A methionine on the face of a target helix, flanked by a tyrosine, two leucines and an isoleucine, lay at the centre of this site, with charged residues and a histidine around the rim. The target was the oligo-beta-mannoside-specific phosphotransferase enzyme IIA component from Bacillales, and the binder a helical miniprotein of 90 residues. All structures and shifts in binding here came from computation, not experiment.

Target sequence: MIDREQELEALYLISMQMILHAGDARNDVMEALKCCEEEEYDRAEKVLEKANKDIVASHKLQTETVQKEAQGEEAIFSLLFAHAQDTLMTVKSEYEIAKRLVRVFRRIDEKIDGKKA

Starting binder: MTREELRRVVNLFVGLVERARFAARMNPDLPLDPIDERHLGEMERLIERMRAELDEPELDVLAVIRLGARYGAARKALFRNRQRQAAAAQ

Co-folded model of the target and the binder:
Amino acid sequence: MIDREQELEALYLISMQMILHAGDARNDVMEALKCCEEEEYDRAEKVLEKANKDIVASHKLQTETVQKEAQGEEAIFSLLFAHAQDTLMTVKSEYEIAKRLVRVFRRIDEKIDGKKA
Amino acid sequence: MTREELRRVVNLFVGLVERARFAARMNPDLPLDPIDERHLGEMERLIERMRAELDEPELDVLAVIRLGARYGAARKALFRNRQRQAAAAQ
Repeated sequence: MIDREQELEALYLISMQMILHAGDARNDVMEALKCCEEEEYDRAEKVLEKANKDIVASHKLQTETVQKEAQGEEAIFSLLFAHAQDTLMTVKSEYEIAKRLVRVFRRIDEKIDGKKA
Repeated sequence: MTREELRRVVNLFVGLVERARFAARMNPDLPLDPIDERHLGEMERLIERMRAELDEPELDVLAVIRLGARYGAARKALFRNRQRQAAAAQ
């Protein structure tokens, strides 16, 4: 039986892992947009697929934690987790916007290239 | 979690402090008050303690994540004071 202190420490670790995954995803989102600056849209999509894997990993940790979260005097405990949730939510929004931007830039470039052909 | 993974998380924590200080500098209508500075100072001290743990020859993951939990509490206290200050400025 895991005692209460071990449960708190496990949640702290999960929260740090969520933040890690969300941060890695954010870096990939920014890299994908840099790929668009170089007109490398296929590479941008591959980088976004990588970002999505980290978002899914972070979200899985969040979902599992919500089902098992401790209650009561765990304000410090839940505040780190709340930070992890905030980070994940903002990165998910950035990912969705970046995904649309890649599609828009690709279509514009294809239209320009099609007129030249 | 590996030493490298924990360092990446700590670097994200540094970035949050830097962004908070930058945002306040760019908004002169809502400058950092002494309570804000106390919480930011605590966040910075906790970052330095986490870095010190990560520099040890043997990694104590538990020590780092406990400091991370205290960082999260300080961050929330900062956020609450920024909200109180913003409400008072209206």

The binder met the target mainly through its first and third helices. Each step was built on, and compared with, the best design so far, called the reference.

Step 1 changed binder Phe13 to Leu, Leu59 to Pro and Arg75 to Ala. Phe13 had rested on target Met16 and Ile19, Arg75 had engaged target His83 and Asp86, and Leu59, in a loop, had no lasting contact. Predicted affinity fell sharply. The complex could not be modelled reliably, but a smaller hydrophobe, lost polar bonds or a stiffened loop could each have contributed.

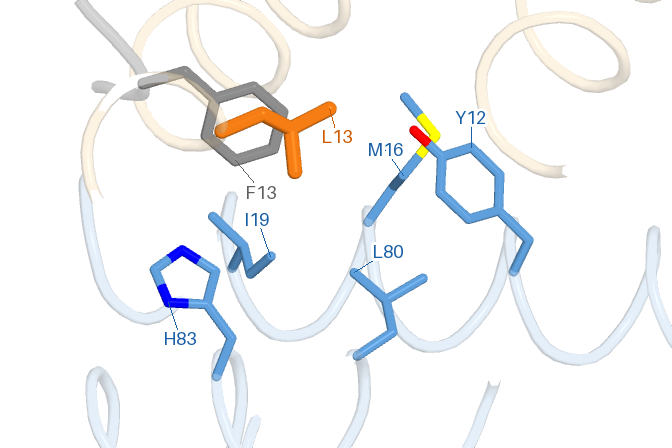
Phe13 to Leu, with the old side chain gray, the new one orange and target residues, including Met16 and Ile19, blue. In every panel, a dashed line is a polar contact in that particular model; a bond that most other predictions lack is treated as absent in the text.

Step 2 altered the first helix: Val9 to Ala, Phe13 to Trp and Leu16 to Val. Val9 and Phe13 had shared target Met16 and Ile19, Val9 also reached target Leu20, and Leu16 lay against target His83. This variant was predicted to bind far more weakly. Its placement was uncertain; shrinking two side chains while enlarging the one between them may have spoiled the fit.

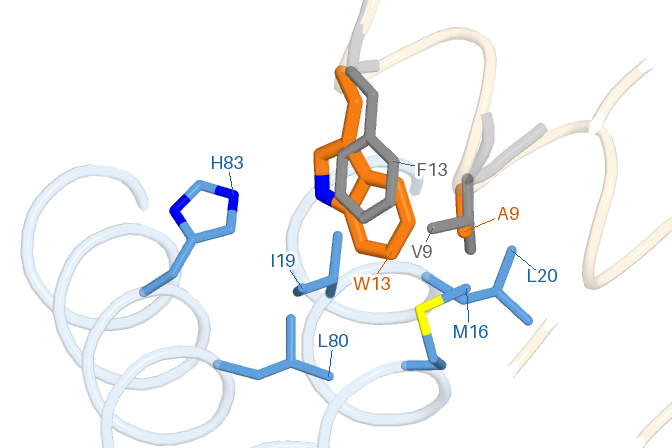
Phe13 to Trp and Val9 to Ala, laid onto the reference pose by target Met16, Ile19 and Leu20.

In step 3, Glu5 went to Lys, Leu12 to Gln and Ile65 to Arg. On the target, Glu5 had touched Leu20, Leu12 had covered Ile19 and Gly23, and Ile65 had met Tyr12 and Leu13. By the model, binding became much less likely. No dependable structure emerged, though burying polar groups against this greasy patch would probably be costly.

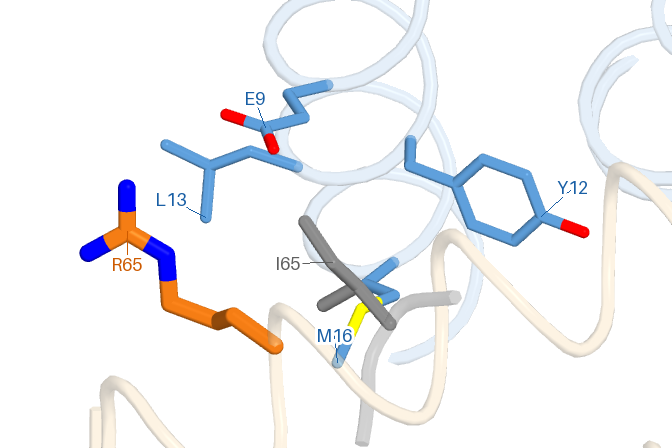
Ile65 to Arg near target Tyr12, Leu13 and Met16.

Step 4 combined Glu5 to Phe, Ile65 to Trp and Lys76 to Val, at positions facing target Leu20, the Tyr12 and Leu13 pair, and Leu79, respectively. The set was predicted to weaken binding. New contacts were unresolved, but tryptophan may have been too bulky for the space.

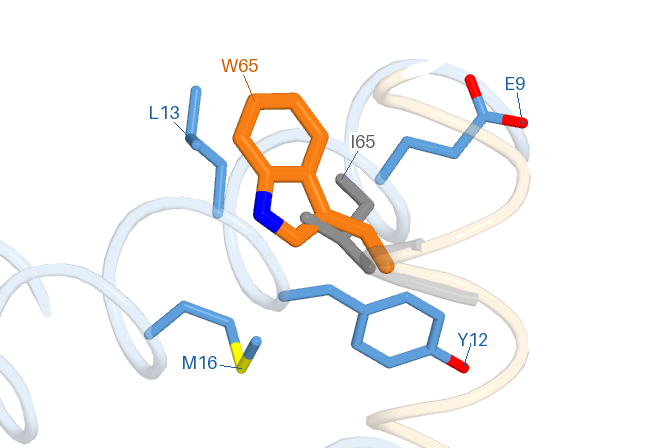
Ile65 to Trp, laid onto the reference pose by target Tyr12 and Leu13.

Step 5 changed only Leu62 to Asn, where the third helix leaned on target Glu9. Predicted affinity dropped steeply, leaving no trustworthy arrangement to inspect. Leucine presumably covered the carbon stem of that glutamate, which a polar asparagine would do poorly.

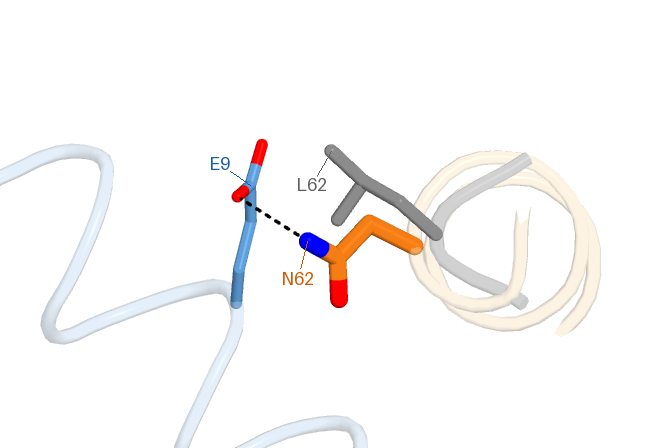
Leu62 to Asn beside target Glu9.

Step 6 took Gly68 to Asn, Ala69 to Tyr and Lys76 to Leu in the third helix. Gly68 had grazed target Leu80, Ala69 sat against target Tyr12, and Lys76 lay along target Leu79. The design was predicted to bind worse. Its geometry was unclear, but enlarging two tiny residues could have held the helices apart.

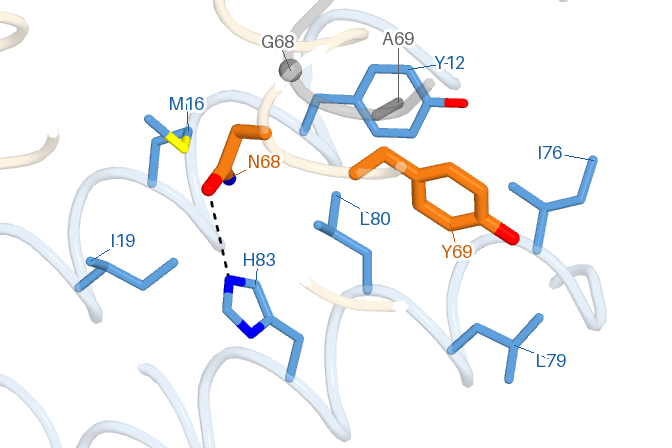
Ala69 to Tyr and Gly68 to Asn near target Tyr12, Met16 and Leu80.

Leu6 to Ile, step 7, involved a first-helix residue that only brushed target Met16. It was predicted to weaken binding greatly, and the binder could not be placed with confidence. So slight a contact did not explain the loss.

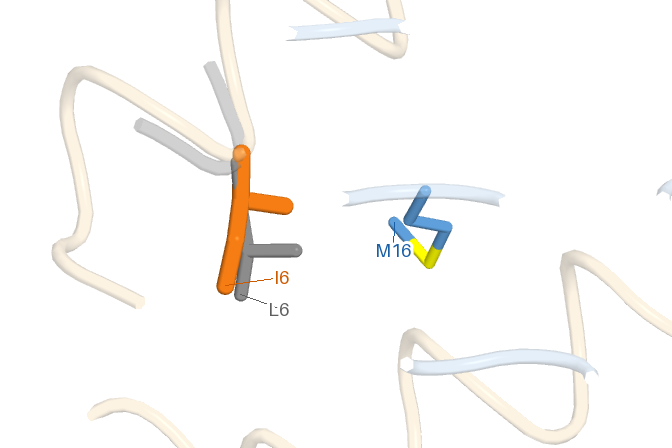
Leu6 to Ile beside target Met16.

Step 8 changed Arg66 to Phe in the third helix, where the arginine had formed salt bridges with target Glu5 and Glu9. Much weaker binding was predicted. Although the new contacts were unknown, losing the positive partner of this acidic pair was the likely cause.

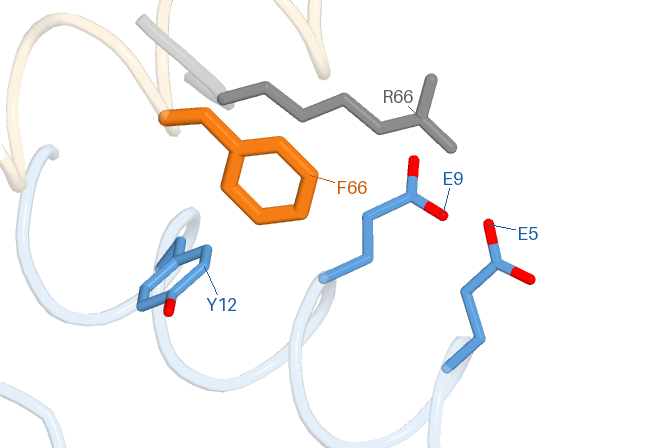
Arg66 to Phe near target Glu5, Glu9 and Tyr12.

Step 9 brought together Leu12 to Ala, His39 to Leu and Arg75 to Ala. Leu12 had covered target Ile19 and Gly23, while His39, in the second helix, had no regular target partner. Arg75 had lain against target His83, hydrogen bonding to it and pairing with target Asp86. Predicted affinity fell a long way, with no settled complex. Removing the arginine's bonds was a plausible cause, though it was never tested alone.

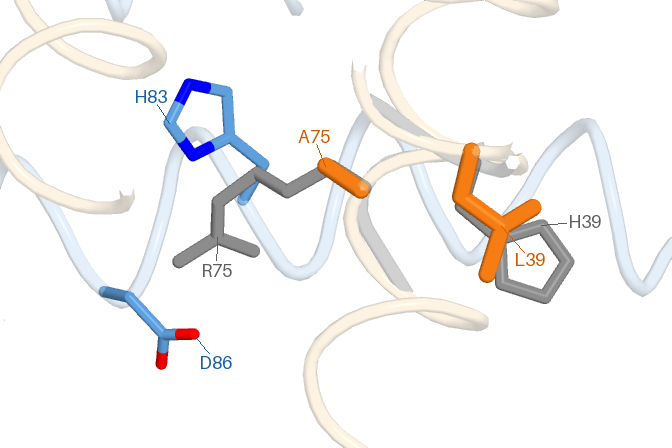
Arg75 to Ala and His39 to Leu, laid onto the reference pose with target His83 and Asp86.

In step 10, Ala89 went to Arg near the binder's C terminus, away from the interface. The model rated this variant less likely to bind and gave no firm placement. The contacts offered no explanation.

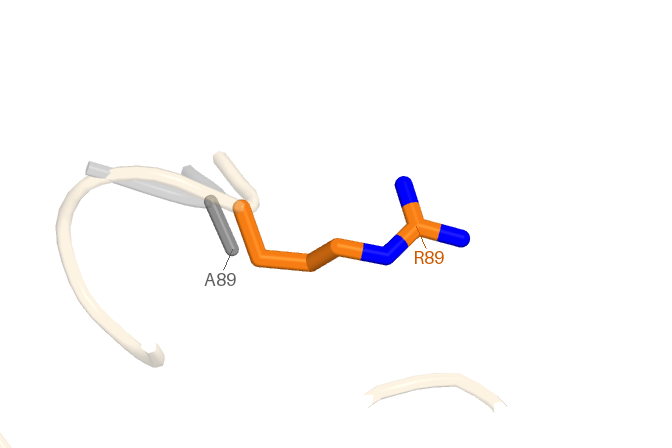
Ala89 to Arg, with no target residue close enough to draw.

Step 11 changed Leu16 to Tyr, Gly68 to Ile and Ala69 to Val, which had respectively met target His83, skimmed target Leu80 and rested on target Tyr12. The result was predicted to bind far worse. All three added bulk, so crowding seemed possible, though no reliable structure showed it.

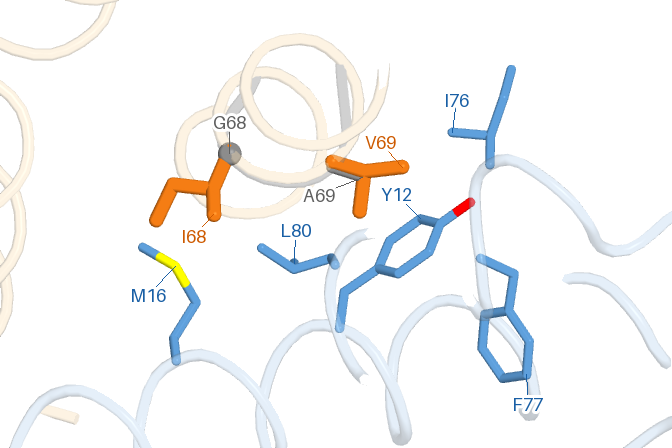
Ala69 to Val and Gly68 to Ile, laid onto the reference pose by target Tyr12, Met16 and Leu80.

Step 12 changed Ile65 to Leu, where the third helix lay against target Tyr12 and Leu13. Predicted affinity rose sharply. Leu65 kept both contacts and also reached target Met16. Leucine branches one carbon farther from the backbone than isoleucine, which probably let the same volume fill this hydrophobic patch better; it also tends to suit helices. This design became the reference.

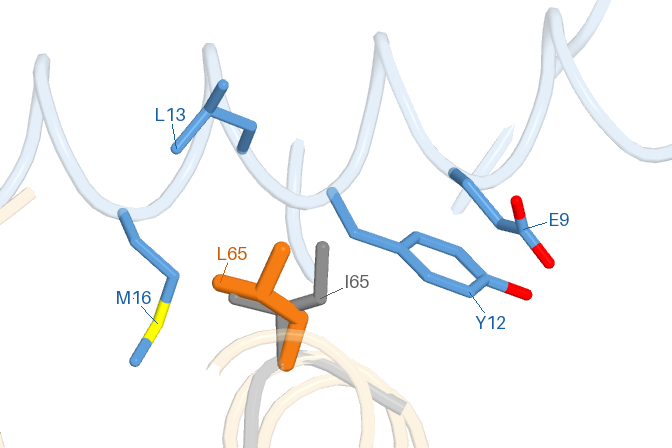
Ile65 to Leu near target Tyr12, Leu13 and Met16.

Step 13 changed Phe79 to Lys, at a third-helix position with no persistent target contact. Predicted affinity stayed about level. Lys79 formed a salt bridge with target Asp86, but an exposed ion pair may gain little over contact with water. The reference kept Phe79.

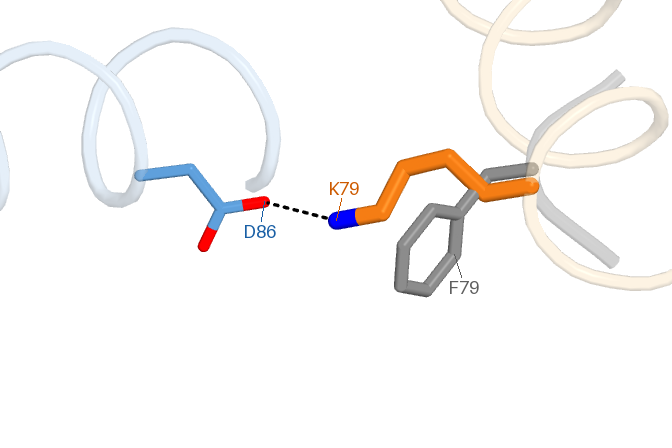
Phe79 to Lys beside target Asp86.

Step 14 combined Leu12 to Ala, Leu16 to Asp and Phe79 to Lys. In the reference, Leu12 covered target Ile19 and Gly23, Leu16 only skimmed target His83, and Phe79 lacked a partner. The variant was predicted to bind more tightly. Ala12 just grazed target Ile19, Asp16 hydrogen bonded to target His83, and Lys79 again paired with target Asp86. Since Lys79 alone had made little difference, the new hydrogen bond was an appealing explanation, but Asp16 was never isolated. All three changes joined Leu65 in the new reference.

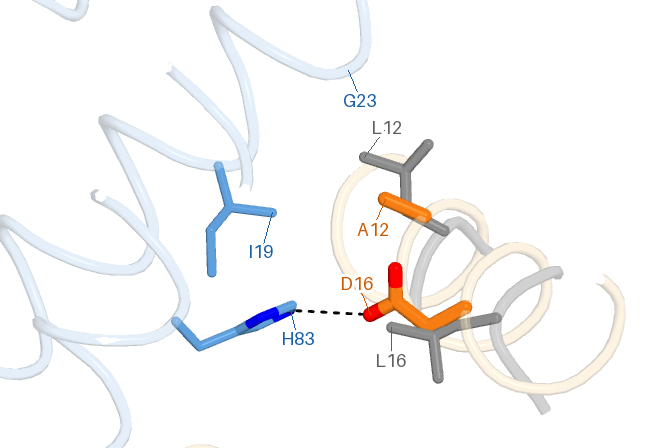
Leu12 to Ala and Leu16 to Asp near target Ile19, Gly23 and His83.

Step 15 took Phe13 to Ile, Leu62 to Tyr and Gly68 to Tyr. Their target neighbours had been Met16 and Ile19, then Glu9 and, faintly, Leu80. These changes were predicted to weaken binding severely, and the complex became uncertain. Losing the central ring or forcing tyrosines into tight spaces could have been responsible.

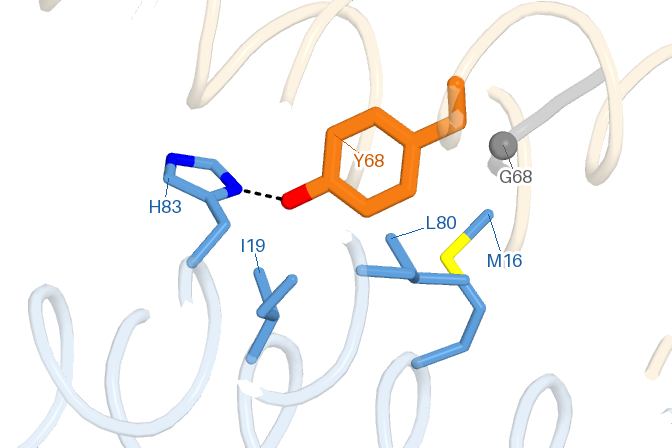
Gly68 to Tyr near target Met16, Ile19 and Leu80.

In step 16, Met1 went to Gln, Phe13 to Met and Arg19 to Gln. Met1, in the N-terminal loop, had stretched across target Leu13, Met16, Gln17 and Leu20. Phe13 had covered target Met16 and Ile19, and Arg19 sat near the similarly charged target Arg26. Predicted affinity plunged. With no clear structure, one reading was that lost hydrophobic contact outweighed any relief from repulsion.

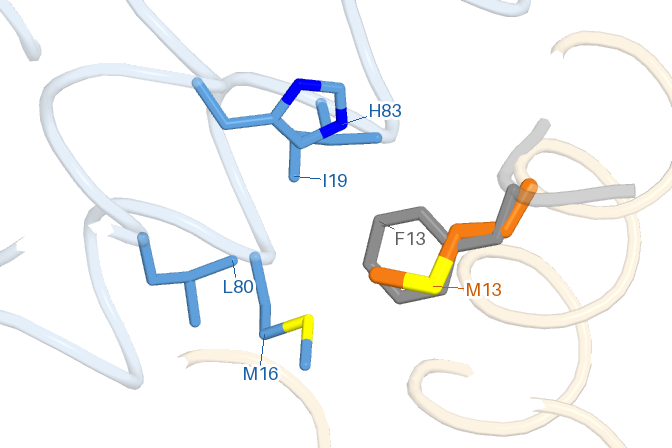
Phe13 to Met near target Met16, Ile19 and His83.

Step 17 changed Met1 to Ala, Phe13 to Ile and Ala69 to Thr. The first two had flanked target Met16, and Ala69 had met target Tyr12. The variant was far less likely to bind, by the model, and its contacts were undetermined. Smaller side chains may have left the target's methionine poorly covered, or threonine may have crowded its tyrosine.

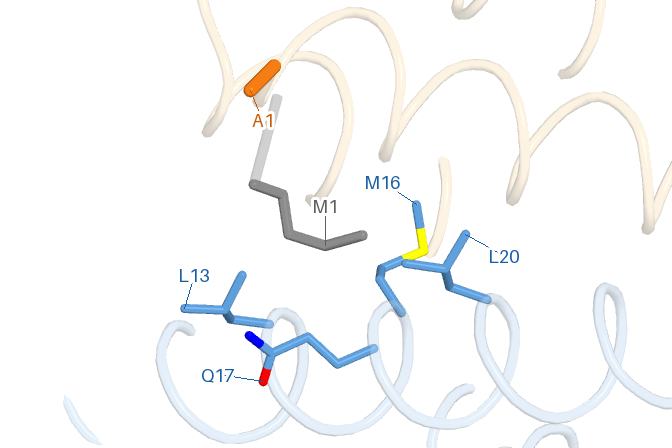
Met1 to Ala, laid onto the reference pose by target Leu13, Met16, Gln17 and Leu20.

Step 18 changed Met1 to Tyr, Arg19 to Glu and Gly72 to Ile. Met1 had spanned the patch from target Leu13 to Leu20, Arg19 had faced target Arg26, and Gly72 had lightly touched target Leu79 and Leu80. The prediction was for much worse binding, without a dependable complex. The charge reversal looked favorable in principle, so added bulk at the other positions was a reasonable suspect.

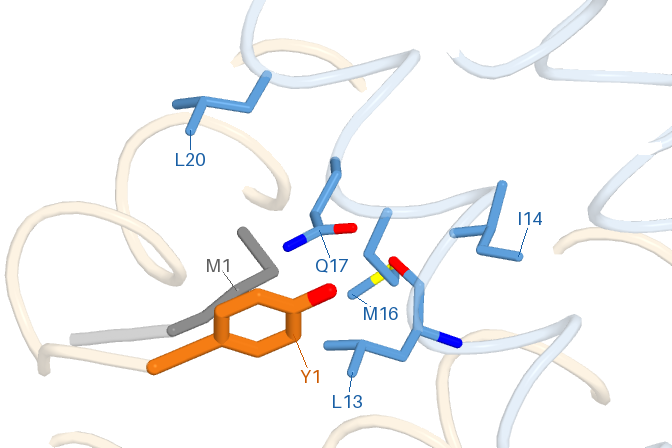
Met1 to Tyr, laid onto the reference pose by target Leu13, Met16 and Leu20.

The best design overall came from step 14 and was predicted to bind far better than the start, with a confidently modelled interface. It carried Leu12 to Ala, Leu16 to Asp, Ile65 to Leu and Phe79 to Lys.

Final binder: MTREELRRVVNAFVGDVERARFAARMNPDLPLDPIDERHLGEMERLIERMRAELDEPELDVLAVLRLGARYGAARKALKRNRQRQAAAAQ

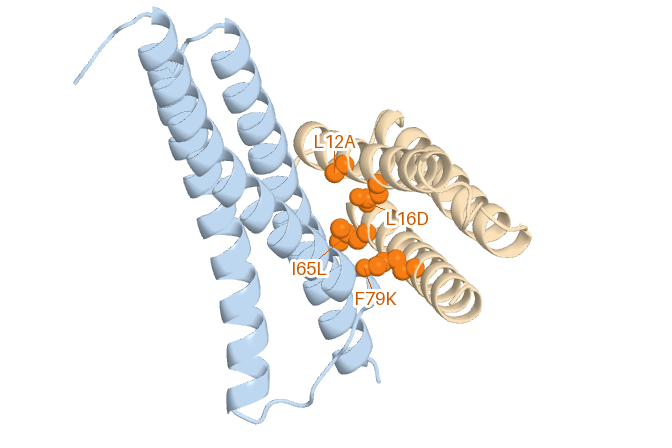
The final complex, with the target pale blue, the binder pale orange and side chains that differ from the start as orange spheres.

The predictions favored closely fitted hydrophobic cover over target Tyr12, Leu13, Met16, Ile19 and Leu20, supplied by binder Met1, Val9, Phe13, Leu65 and Ala69. Shape mattered: single changes favored leucine over isoleucine at binder positions 65 and 6, and over asparagine at 62.

At the rim, they favored complementary polar groups, most clearly binder Arg66 against target Glu5 and Glu9. The best design also paired Arg8 with target Asp24, and set Asp16, Arg75 and Lys79 around target His83 and Asp86, while tolerating alanine at position 12. The things to avoid, on the weaker evidence of combined changes, were replacing binder Met1, Phe13 or Arg75, putting a charge or large ring at 65, and enlarging the small residues at 68, 69 and 72, which probably let the helices sit close together.